User: A methionine in one of the target's helices stands out at this site, with several binder strands gathered around it. The target is a histidine triad family protein from Corynebacterium, possibly a single domain.

Target sequence: MTEIEPSVFTRIINGELPGRFVYRDDVCAAFLTIEPLRYGHVLLVPIEQVDKWTDLDSETWQHLTALSQEIGEAIKTAYDTPRTGFIIAGFDVPHAHIHLFPTEKMSEYDFAKAMAMDATDPKAMDEAAVRIRQHLNTDENGYRNN

Starting 80-residue minibinder: QYYEQKYLTPEELEELPELPEPVKEYEFFMGKQGIIKVVVYEVEVEDGVYQYFFTYLLNSNGEFEYVYALVRFLPDDENQ

In silico complex, binder last:
Amino acid sequence: MTEIEPSVFTRIINGELPGRFVYRDDVCAAFLTIEPLRYGHVLLVPIEQVDKWTDLDSETWQHLTALSQEIGEAIKTAYDTPRTGFIIAGFDVPHAHIHLFPTEKMSEYDFAKAMAMDATDPKAMDEAAVRIRQHLNTDENGYRNN
Amino acid sequence: QYYEQKYLTPEELEELPELPEPVKEYEFFMGKQGIIKVVVYEVEVEDGVYQYFFTYLLNSNGEFEYVYALVRFLPDDENQ
């Protein structure tokens, strides 16, 4: 029997690779992408490594969608944009994930225009995580503060 | 649980002591960046482990170019 190789998202969730988390619970995690469309671009990811979102069990999917609404509002408020974008694509990493990003125009829905990893400013990335955590009341590991 | 992570400034990078052999290397494809490599080093100290994550991008010449590094601390209860 062949075990499935952990995805890069699984390695981030398990702590094998670093991530800038904004939310975490027993079902999922949300952290900043390293190739943002705009600063504040979050990936919402189930802990269960399932390639296609259509193969997620319904309870997990319902949990993700409810959180995407809450995280989406936090992003919109943190960045004072008229909208939060919501994209599911899934062609690059075989681990279901929802893209949530602050947005004000249609032309920003273009992954070809995403910031390259070497073009992002680490201070802006750290600030994005702090801003979003403040609006979600989460700690630096993404867990809710009591 | 992981403690605060920090990007190394260019000055901090140049002042690092010689790191031991890497404990792990990861390579993966990422969108428009192409192939990314992350090399992990660990330096044990009295109360835990410092982990260093060096990130590289594969350039058009087939060579990995450094992009950034970060460090974080894992207390001893996370080493078990």
């Amino acid at each position: 029997m062949t075990e499935i190789e952990p995805s890069v998202f699984t390695r981030i969730i398990n702590g094998e690779l670093p991530g800038r988390f904004v939310y975490r619970d027993d079902v999922c995690a949300a952290f900043l992408t390293i190739e943002p469309l705009r600063y504040g671009h979050v990936l919402l990811v189930p802990i269960e490594q399932v390639d296609k979102w259509t193969d997620l069990d319904s309870e997990t999917w319902q949990h993700l969608t409810a959180l995407s609404q809450e995280i989406g509002e936090a992003i919109k408020t943190a960045y004072d944009t008229p909208r939060t974008g919501f994209i599911i694509a899934g062609f690059d990493v075989p681990h279901a994930h929802i893209h949530l990003f602050p947005t004000e125009k249609m032309s920003e829905y273009d992954f070809a225009k995403a910031m390259a990893m070497d073009a992002t400013d680490p201070k802006a990335m750290d600030e994005a995580a702090v801003r979003i955590r403040q609006h979600l009341n989460t700690d630096e590991n993404g867990y809710r503060n009591n | 649980q992981y403690y605060e992570q920090k990007y190394l400034t260019p000055e901090e990078l140049e002042e690092l002591p010689e790191l031991p052999e890497p404990v792990k290397e990861y390579e993966f494809f990422m969108g428009k960046q192409g192939i990314i490599k992350v090399v992990v080093y660990e330096v044990e100290v009295e109360d835990g482990v410092y982990q260093y994550f060096f990130t590289y991008l594969l350039n058009s010449n087939g060579e990995f170019e450094y992009v950034y590094a970060l460090v974080r601390f894992l207390p001893d209860d996370e080493n078990q």

What kind of evidence do we have?

Expert: Every structure and binding change here is a computational prediction, not an observation. Each candidate is built from, and compared with, the best design so far, called the reference.

User: Does binding get worse or better with p.Tyr26Glu/p.Leu57Met?

Expert: Far worse, by prediction. In the reference, binder Tyr26 on strand 2 rests against target Arg11 and Leu17 and hydrogen-bonds to Glu16, while binder Leu57 on strand 4 meets target Met117 and Asp118. The candidate cannot be placed reliably. Swapping a ring for an acid near Glu16 may hurt, but the changes cannot be separated.

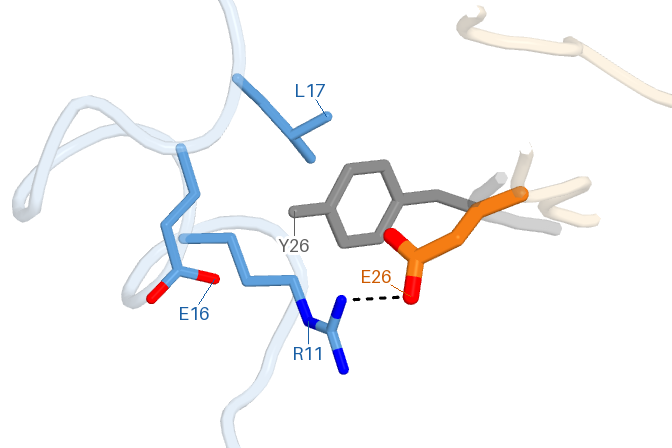
The p.Tyr26Glu change beside target Arg11, Glu16 and Leu17, with the old side chain gray, the new one orange and target residues blue. In every panel, a dashed line is a polar contact in that particular model; some don't hold up in repeat predictions, and the text doesn't count them.

User: Does the binder bind better with p.Leu70Ala?

Expert: No, it is predicted to bind worse. Binder Leu70 on strand 5 leans on target Pro18, and alanine seems too short to reach. Binder Gln5 picks up Pro18, but binder Tyr7 loses its hydrogen bond to target Arg20 and its contact with Pro122.

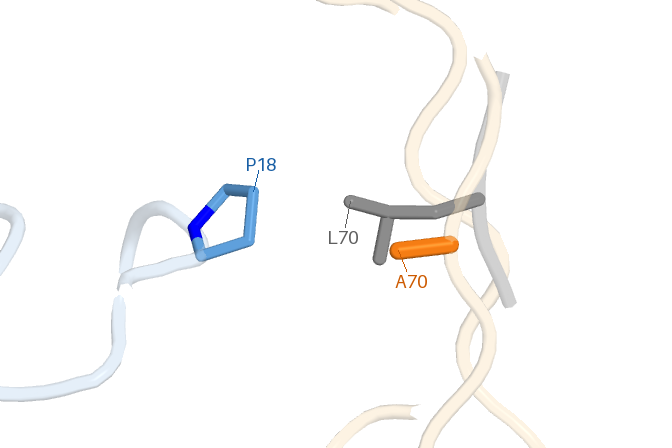
The p.Leu70Ala change beside target Pro18.

User: What's the binding outcome of p.Gln33Ser?

Expert: A predicted improvement, making this the new reference. Binder Gln33 on strand 3 lies against target Glu35, Ala116 and Met117, with its backbone hydrogen-bonded to Glu35. Serine keeps that bond and the Met117 contact, and adds hydrogen bonds to Glu35 and the Met117 backbone. A short hydroxyl side chain apparently suits these close polar partners. Neighbouring binder Lys32 also settles against target Glu35 and Ala114.

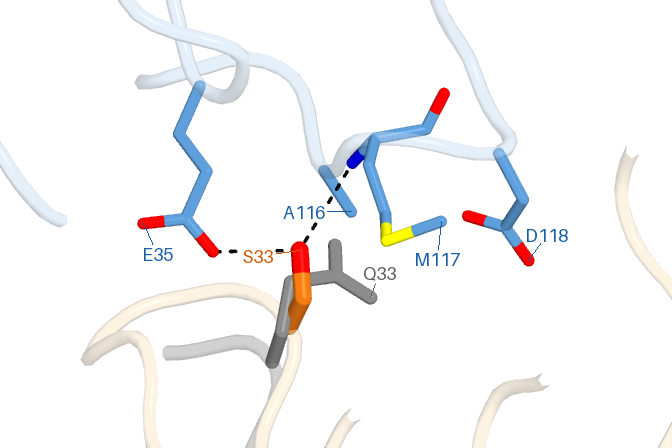
The p.Gln33Ser change among target Glu35, Ala116, Met117 and Asp118.

User: True or false: with p.Tyr2Lys/p.Glu4Thr, the binder no longer binds as well as the reference.

Expert: False; it is expected to bind better, and both changes carry forward. Binder Tyr2, in the opening loop, hydrogen-bonds with target Gly15 and Asn141, whereas lysine only grazes Asn141. Binder residue 4 on strand 1 skims target Glu140 before and after. Binder Tyr3 gains contact with Asn141, while Tyr7 loses its bond to target Arg20. Less negative charge near Glu140 may help, but the contacts alone don't explain the gain.

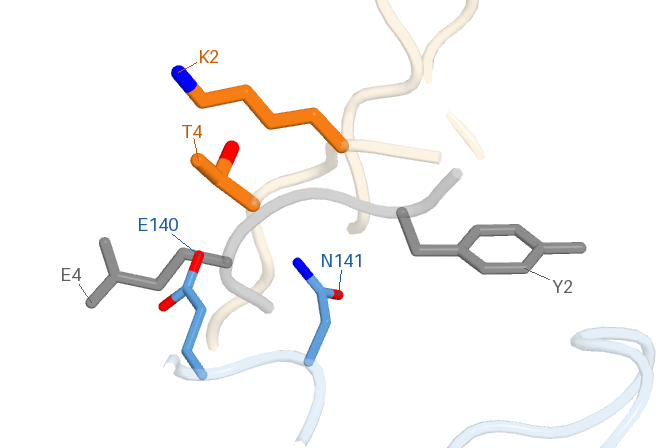
The p.Tyr2Lys/p.Glu4Thr changes near target Glu140 and Asn141, with the old binder laid onto the new pose.

User: Is binding worse or better with p.Tyr7Gln?

Expert: Worse, the prediction says. Binder Tyr7 on strand 1 lies against target Arg20. Glutamine hydrogen-bonds to that arginine and touches target Pro122, so the contacts offer no obvious reason. Perhaps a flexible amide is a poor substitute for a broad ring.

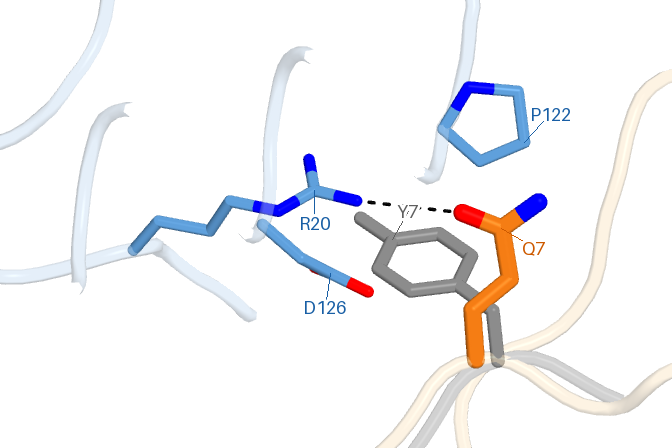
The p.Tyr7Gln change near target Arg20, Pro122 and Asp126.

User: Does p.Tyr3Leu/p.Lys32Leu improve binding?

Expert: No, modelled binding weakens. Binder Tyr3 rests on target Asn141, which leucine merely brushes. Binder Lys32, in the loop before strand 3, hydrogen-bonds to the backbone of target Ala112 and Ala114. Leucine still fits against target Ala114 and Ala116 and reaches Met115, but its side chain cannot donate hydrogen bonds. That is a plausible cost, though either change could contribute.

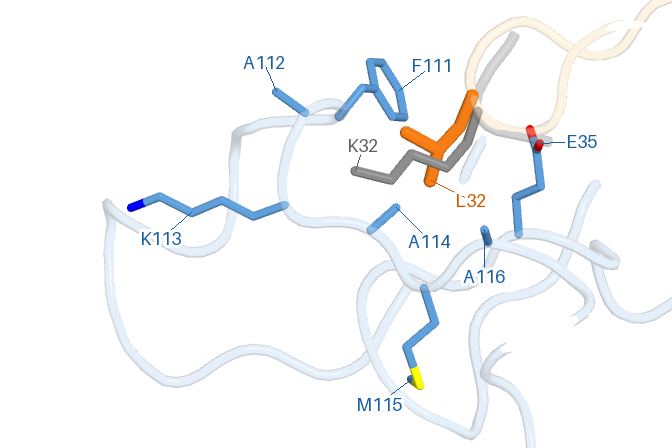
The p.Lys32Leu change beside target Glu35 and the stretch from Phe111 to Ala116.

User: What comes of p.Met30Asn/p.Gly31Gln?

Expert: A reduction in predicted binding. Binder Met30 on strand 2 covers target Ile34 and Glu35, while the shorter, polar asparagine keeps only Glu35. In the adjoining binder loop, Gly31 grazes target Glu35 and Asp92, and glutamine just Glu35. Binder Phe28 also loses target Leu17, so reduced nonpolar contact may be responsible.

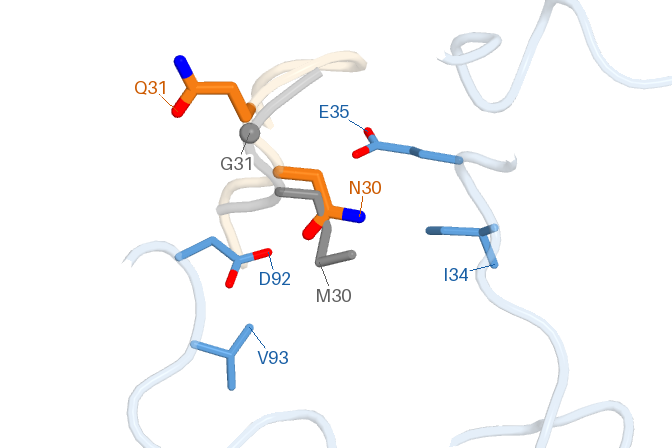
The p.Met30Asn/p.Gly31Gln changes near target Ile34, Glu35, Asp92 and Val93.

User: True or false: p.Leu57Lys/p.Arg72Val binds less well than the reference.

Expert: True, far less well in the prediction. At binder position 57, lysine forms a salt bridge with target Asp118 but gives up leucine's contact with Met117. On strand 5, binder Arg72 hydrogen-bonds to the backbone of target Gly15, while valine makes no lasting contact. Binder Gln5 also loses its bond to the target Gly19 backbone. The salt bridge apparently cannot offset these losses.

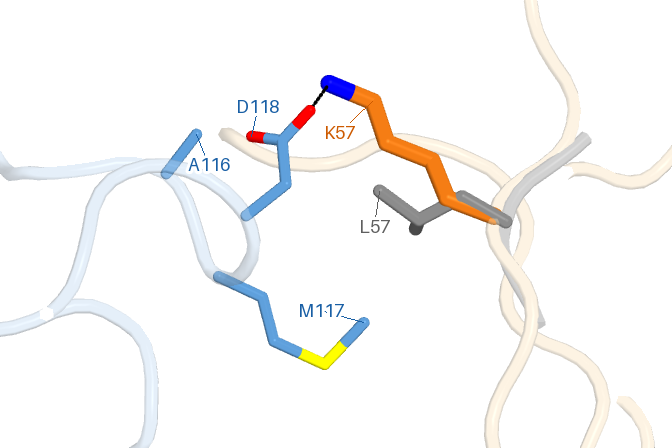
The p.Leu57Lys change beside target Ala116, Met117 and Asp118.

User: Which way does binding go with p.Phe28Met/p.Arg72Asp?

Expert: Far worse, as computed. Binder Phe28 on strand 2 spans target Val8 and Leu17, but methionine reaches only Leu17. Aspartate at binder position 72 loses the bond to target Gly15, as expected for an acid facing a backbone carbonyl. Binder Lys32 also loses its bond to target Ala114. Neither change can be singled out.

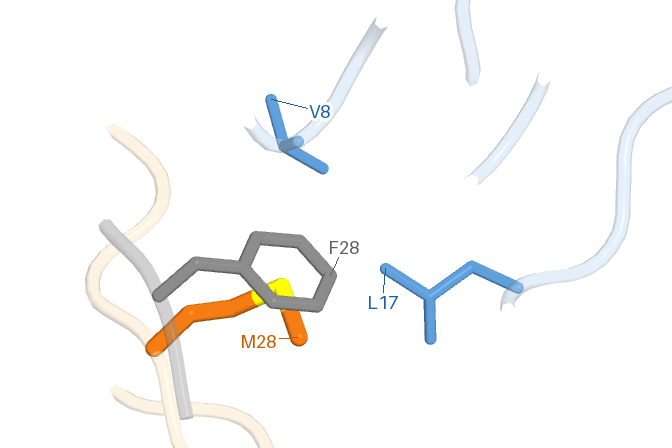
The p.Phe28Met change beside target Val8 and Leu17.

User: Does the binder bind better with p.Val40Leu/p.Phe53His?

Expert: No, it is expected to bind far worse. Binder Val40 on strand 3 skims target Glu16, and leucine loses that touch. On strand 4, histidine keeps binder Phe53's contact with target Pro18 and adds a hydrogen bond to the Glu16 backbone. However, binder Lys24 now sits near target Arg11, a like charge. That repulsion or the more polar ring might matter, though the size of the drop is unexplained.

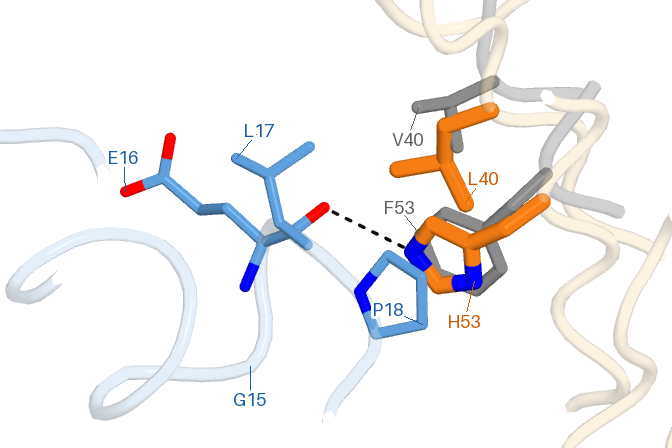
The p.Val40Leu/p.Phe53His changes near target Gly15, Glu16, Leu17 and Pro18.

User: What's the outcome of p.Lys32Arg/p.Glu44Asn?

Expert: No meaningful shift in predicted binding, so the reference stays. Arginine at binder position 32 preserves lysine's hydrogen bonds to the backbone of target Ala112 and Ala114, and nestles against Ala112 too. Binder residue 44 on strand 3 stays clear of the target in either form.

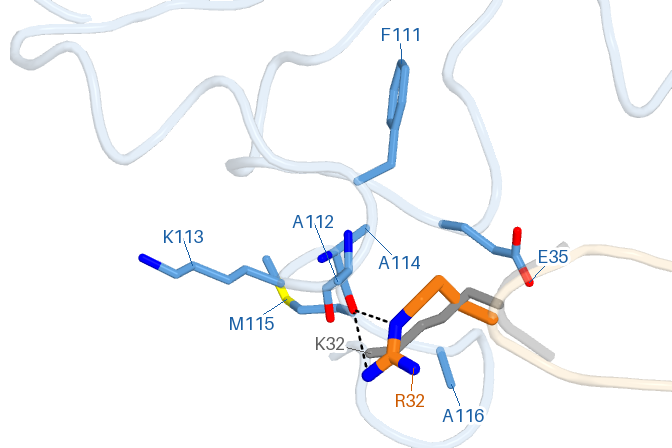
The p.Lys32Arg change beside target Glu35 and the stretch from Phe111 to Ala116.

User: True or false: p.Tyr3Ile/p.Tyr7Phe weakens binding.

Expert: True, as modelled. Isoleucine at binder position 3 loses target Asn141, while phenylalanine at position 7 still lies against target Arg20. Binder Tyr26 and Phe28 also lose packing with target Glu16 and Leu17, respectively. The loss at position 3 is the more visible, but the missing hydroxyl at position 7 could matter too.

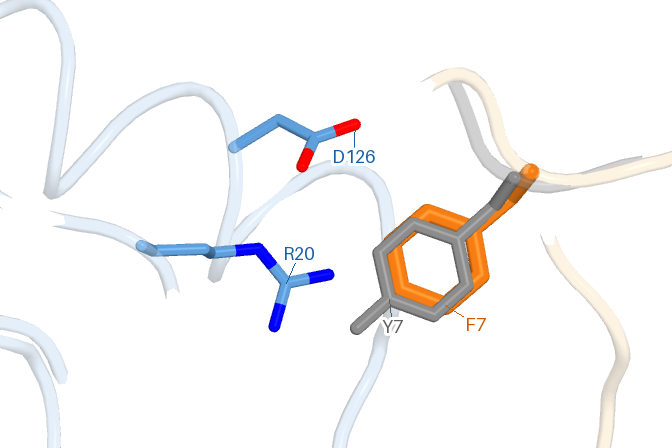
The p.Tyr7Phe change near target Arg20 and Asp126.

User: Is binding worse or better with p.Lys32Arg alone?

Expert: Most likely neither, by prediction, and the reference keeps lysine. Arginine again hydrogen-bonds to the backbone of target Ala112 and Ala114, suggesting that either long, positive donor serves. The matching result also implies that p.Glu44Asn has little effect.

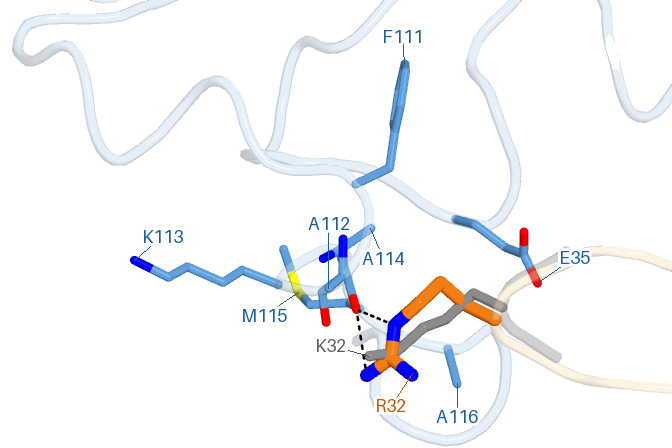
The lone p.Lys32Arg change beside target Glu35 and the stretch from Phe111 to Ala116.

User: Does binding improve with p.Phe28Val/p.Ser33Met?

Expert: No, it is predicted to be far worse, with no dependable bound arrangement. Valine shortens the binder side chain spanning target Val8 and Leu17. Methionine replaces binder Ser33, which hydrogen-bonds to target Glu35 and the Met117 backbone, with a longer group lacking a hydroxyl. Either could unsettle the interface.

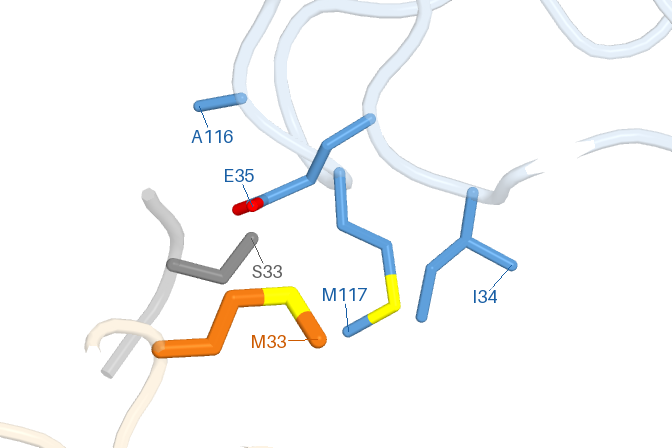
The p.Ser33Met change among target Ile34, Glu35, Ala116 and Met117.

User: What happens with p.Ile36Val/p.Arg72Asn?

Expert: A large reduction in computed binding. Binder residue 36 on strand 3 touches target Met117 as either isoleucine or valine, although binder Val67 loses that methionine. Asparagine at binder position 72 can donate hydrogen bonds but seems too short to reach target Gly15. Losing that bond recurs among the Arg72 replacements so far, always alongside another change.

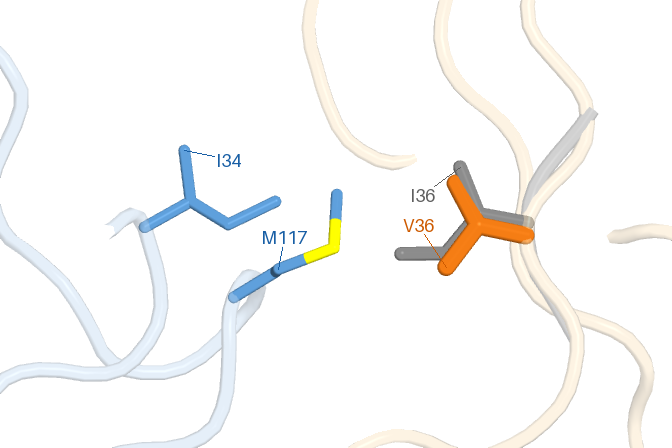
The p.Ile36Val change beside target Ile34 and Met117.

User: True or false: with p.Gly31Pro/p.Thr55Phe, binding falls below the reference.

Expert: False; predicted binding improves, and this becomes the reference. Binder Thr55 on strand 4 touches only target Met117, whereas phenylalanine bridges Met117 and Pro18, both good partners for a nonpolar ring. Proline at binder position 31 turns glycine's faint touch on target Asp92 into firm contact and may stiffen the loop. Binder Tyr7 shifts from target Arg20 to Lys123. Either change, or both, could supply the gain.

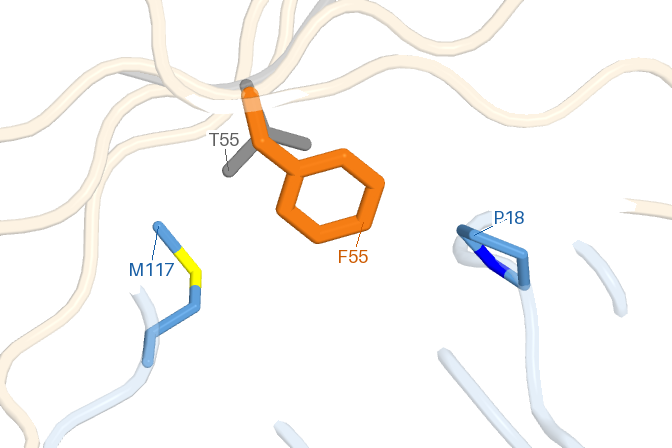
The p.Thr55Phe change beside target Pro18 and Met117.

User: Does binding get worse or better with p.Tyr26Trp/p.Arg72His?

Expert: Worse, according to the prediction. Tryptophan at binder position 26 keeps tyrosine's contacts with target Arg11, Glu16 and Leu17, though its hydrogen bond goes to the Glu16 backbone. Histidine at binder position 72 loses the bond to target Gly15, which is the likelier, though unisolated, cause.

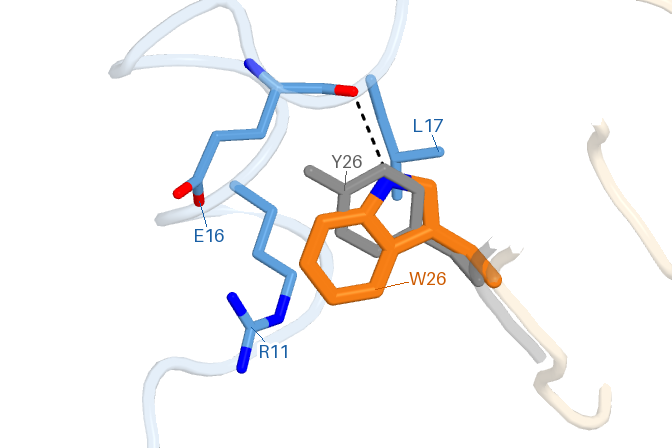
The p.Tyr26Trp change beside target Arg11, Glu16 and Leu17.

User: Which design is best overall?

Expert: The one carrying p.Tyr2Lys/p.Glu4Thr/p.Gly31Pro/p.Gln33Ser/p.Thr55Phe. It is predicted to bind far better than the start, with a confidently modelled interface.

Final sequence: QKYTQKYLTPEELEELPELPEPVKEYEFFMPKSGIIKVVVYEVEVEDGVYQYFFFYLLNSNGEFEYVYALVRFLPDDENQ

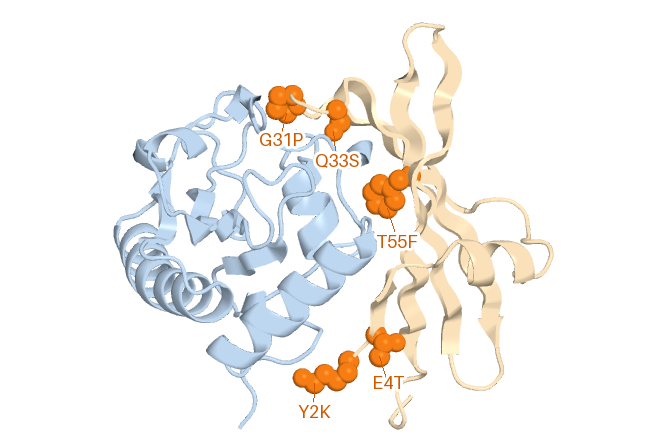
The final complex, with the target pale blue, the binder pale orange and side chains that differ from the start as orange spheres.

User: What does this target want from a binder?

Expert: The predictions favor nonpolar cover over target Met117 and Pro18. Binder Ile36, Leu57, Val67 and Tyr68 surround the methionine, Phe53 and Leu70 meet the proline, and Phe55 bridges them. Binder rings at 26 and 28 cover target Arg11, Leu17 and Val8, while Met30 covers target Ile34 and Pro31 meets target Asp92.

Around that core, they favor hydrogen bonds to the target's backbone: binder serine at 33 for Met117, and for Glu35 nearby; lysine or arginine at 32 for Ala112 and Ala114; and arginine at 72 for Gly15. Near the binder's N-terminus, they favor tyrosines at 3 and 7, and possibly no acid facing target Glu140.

They disfavor shortening Leu70 or putting glutamine at 7. Less certainly, since those changes come in pairs, they disfavor replacing Arg72, removing the donors at 32 and 33, and trading nonpolar cover for polar or charged groups, even when a new hydrogen bond or salt bridge appears.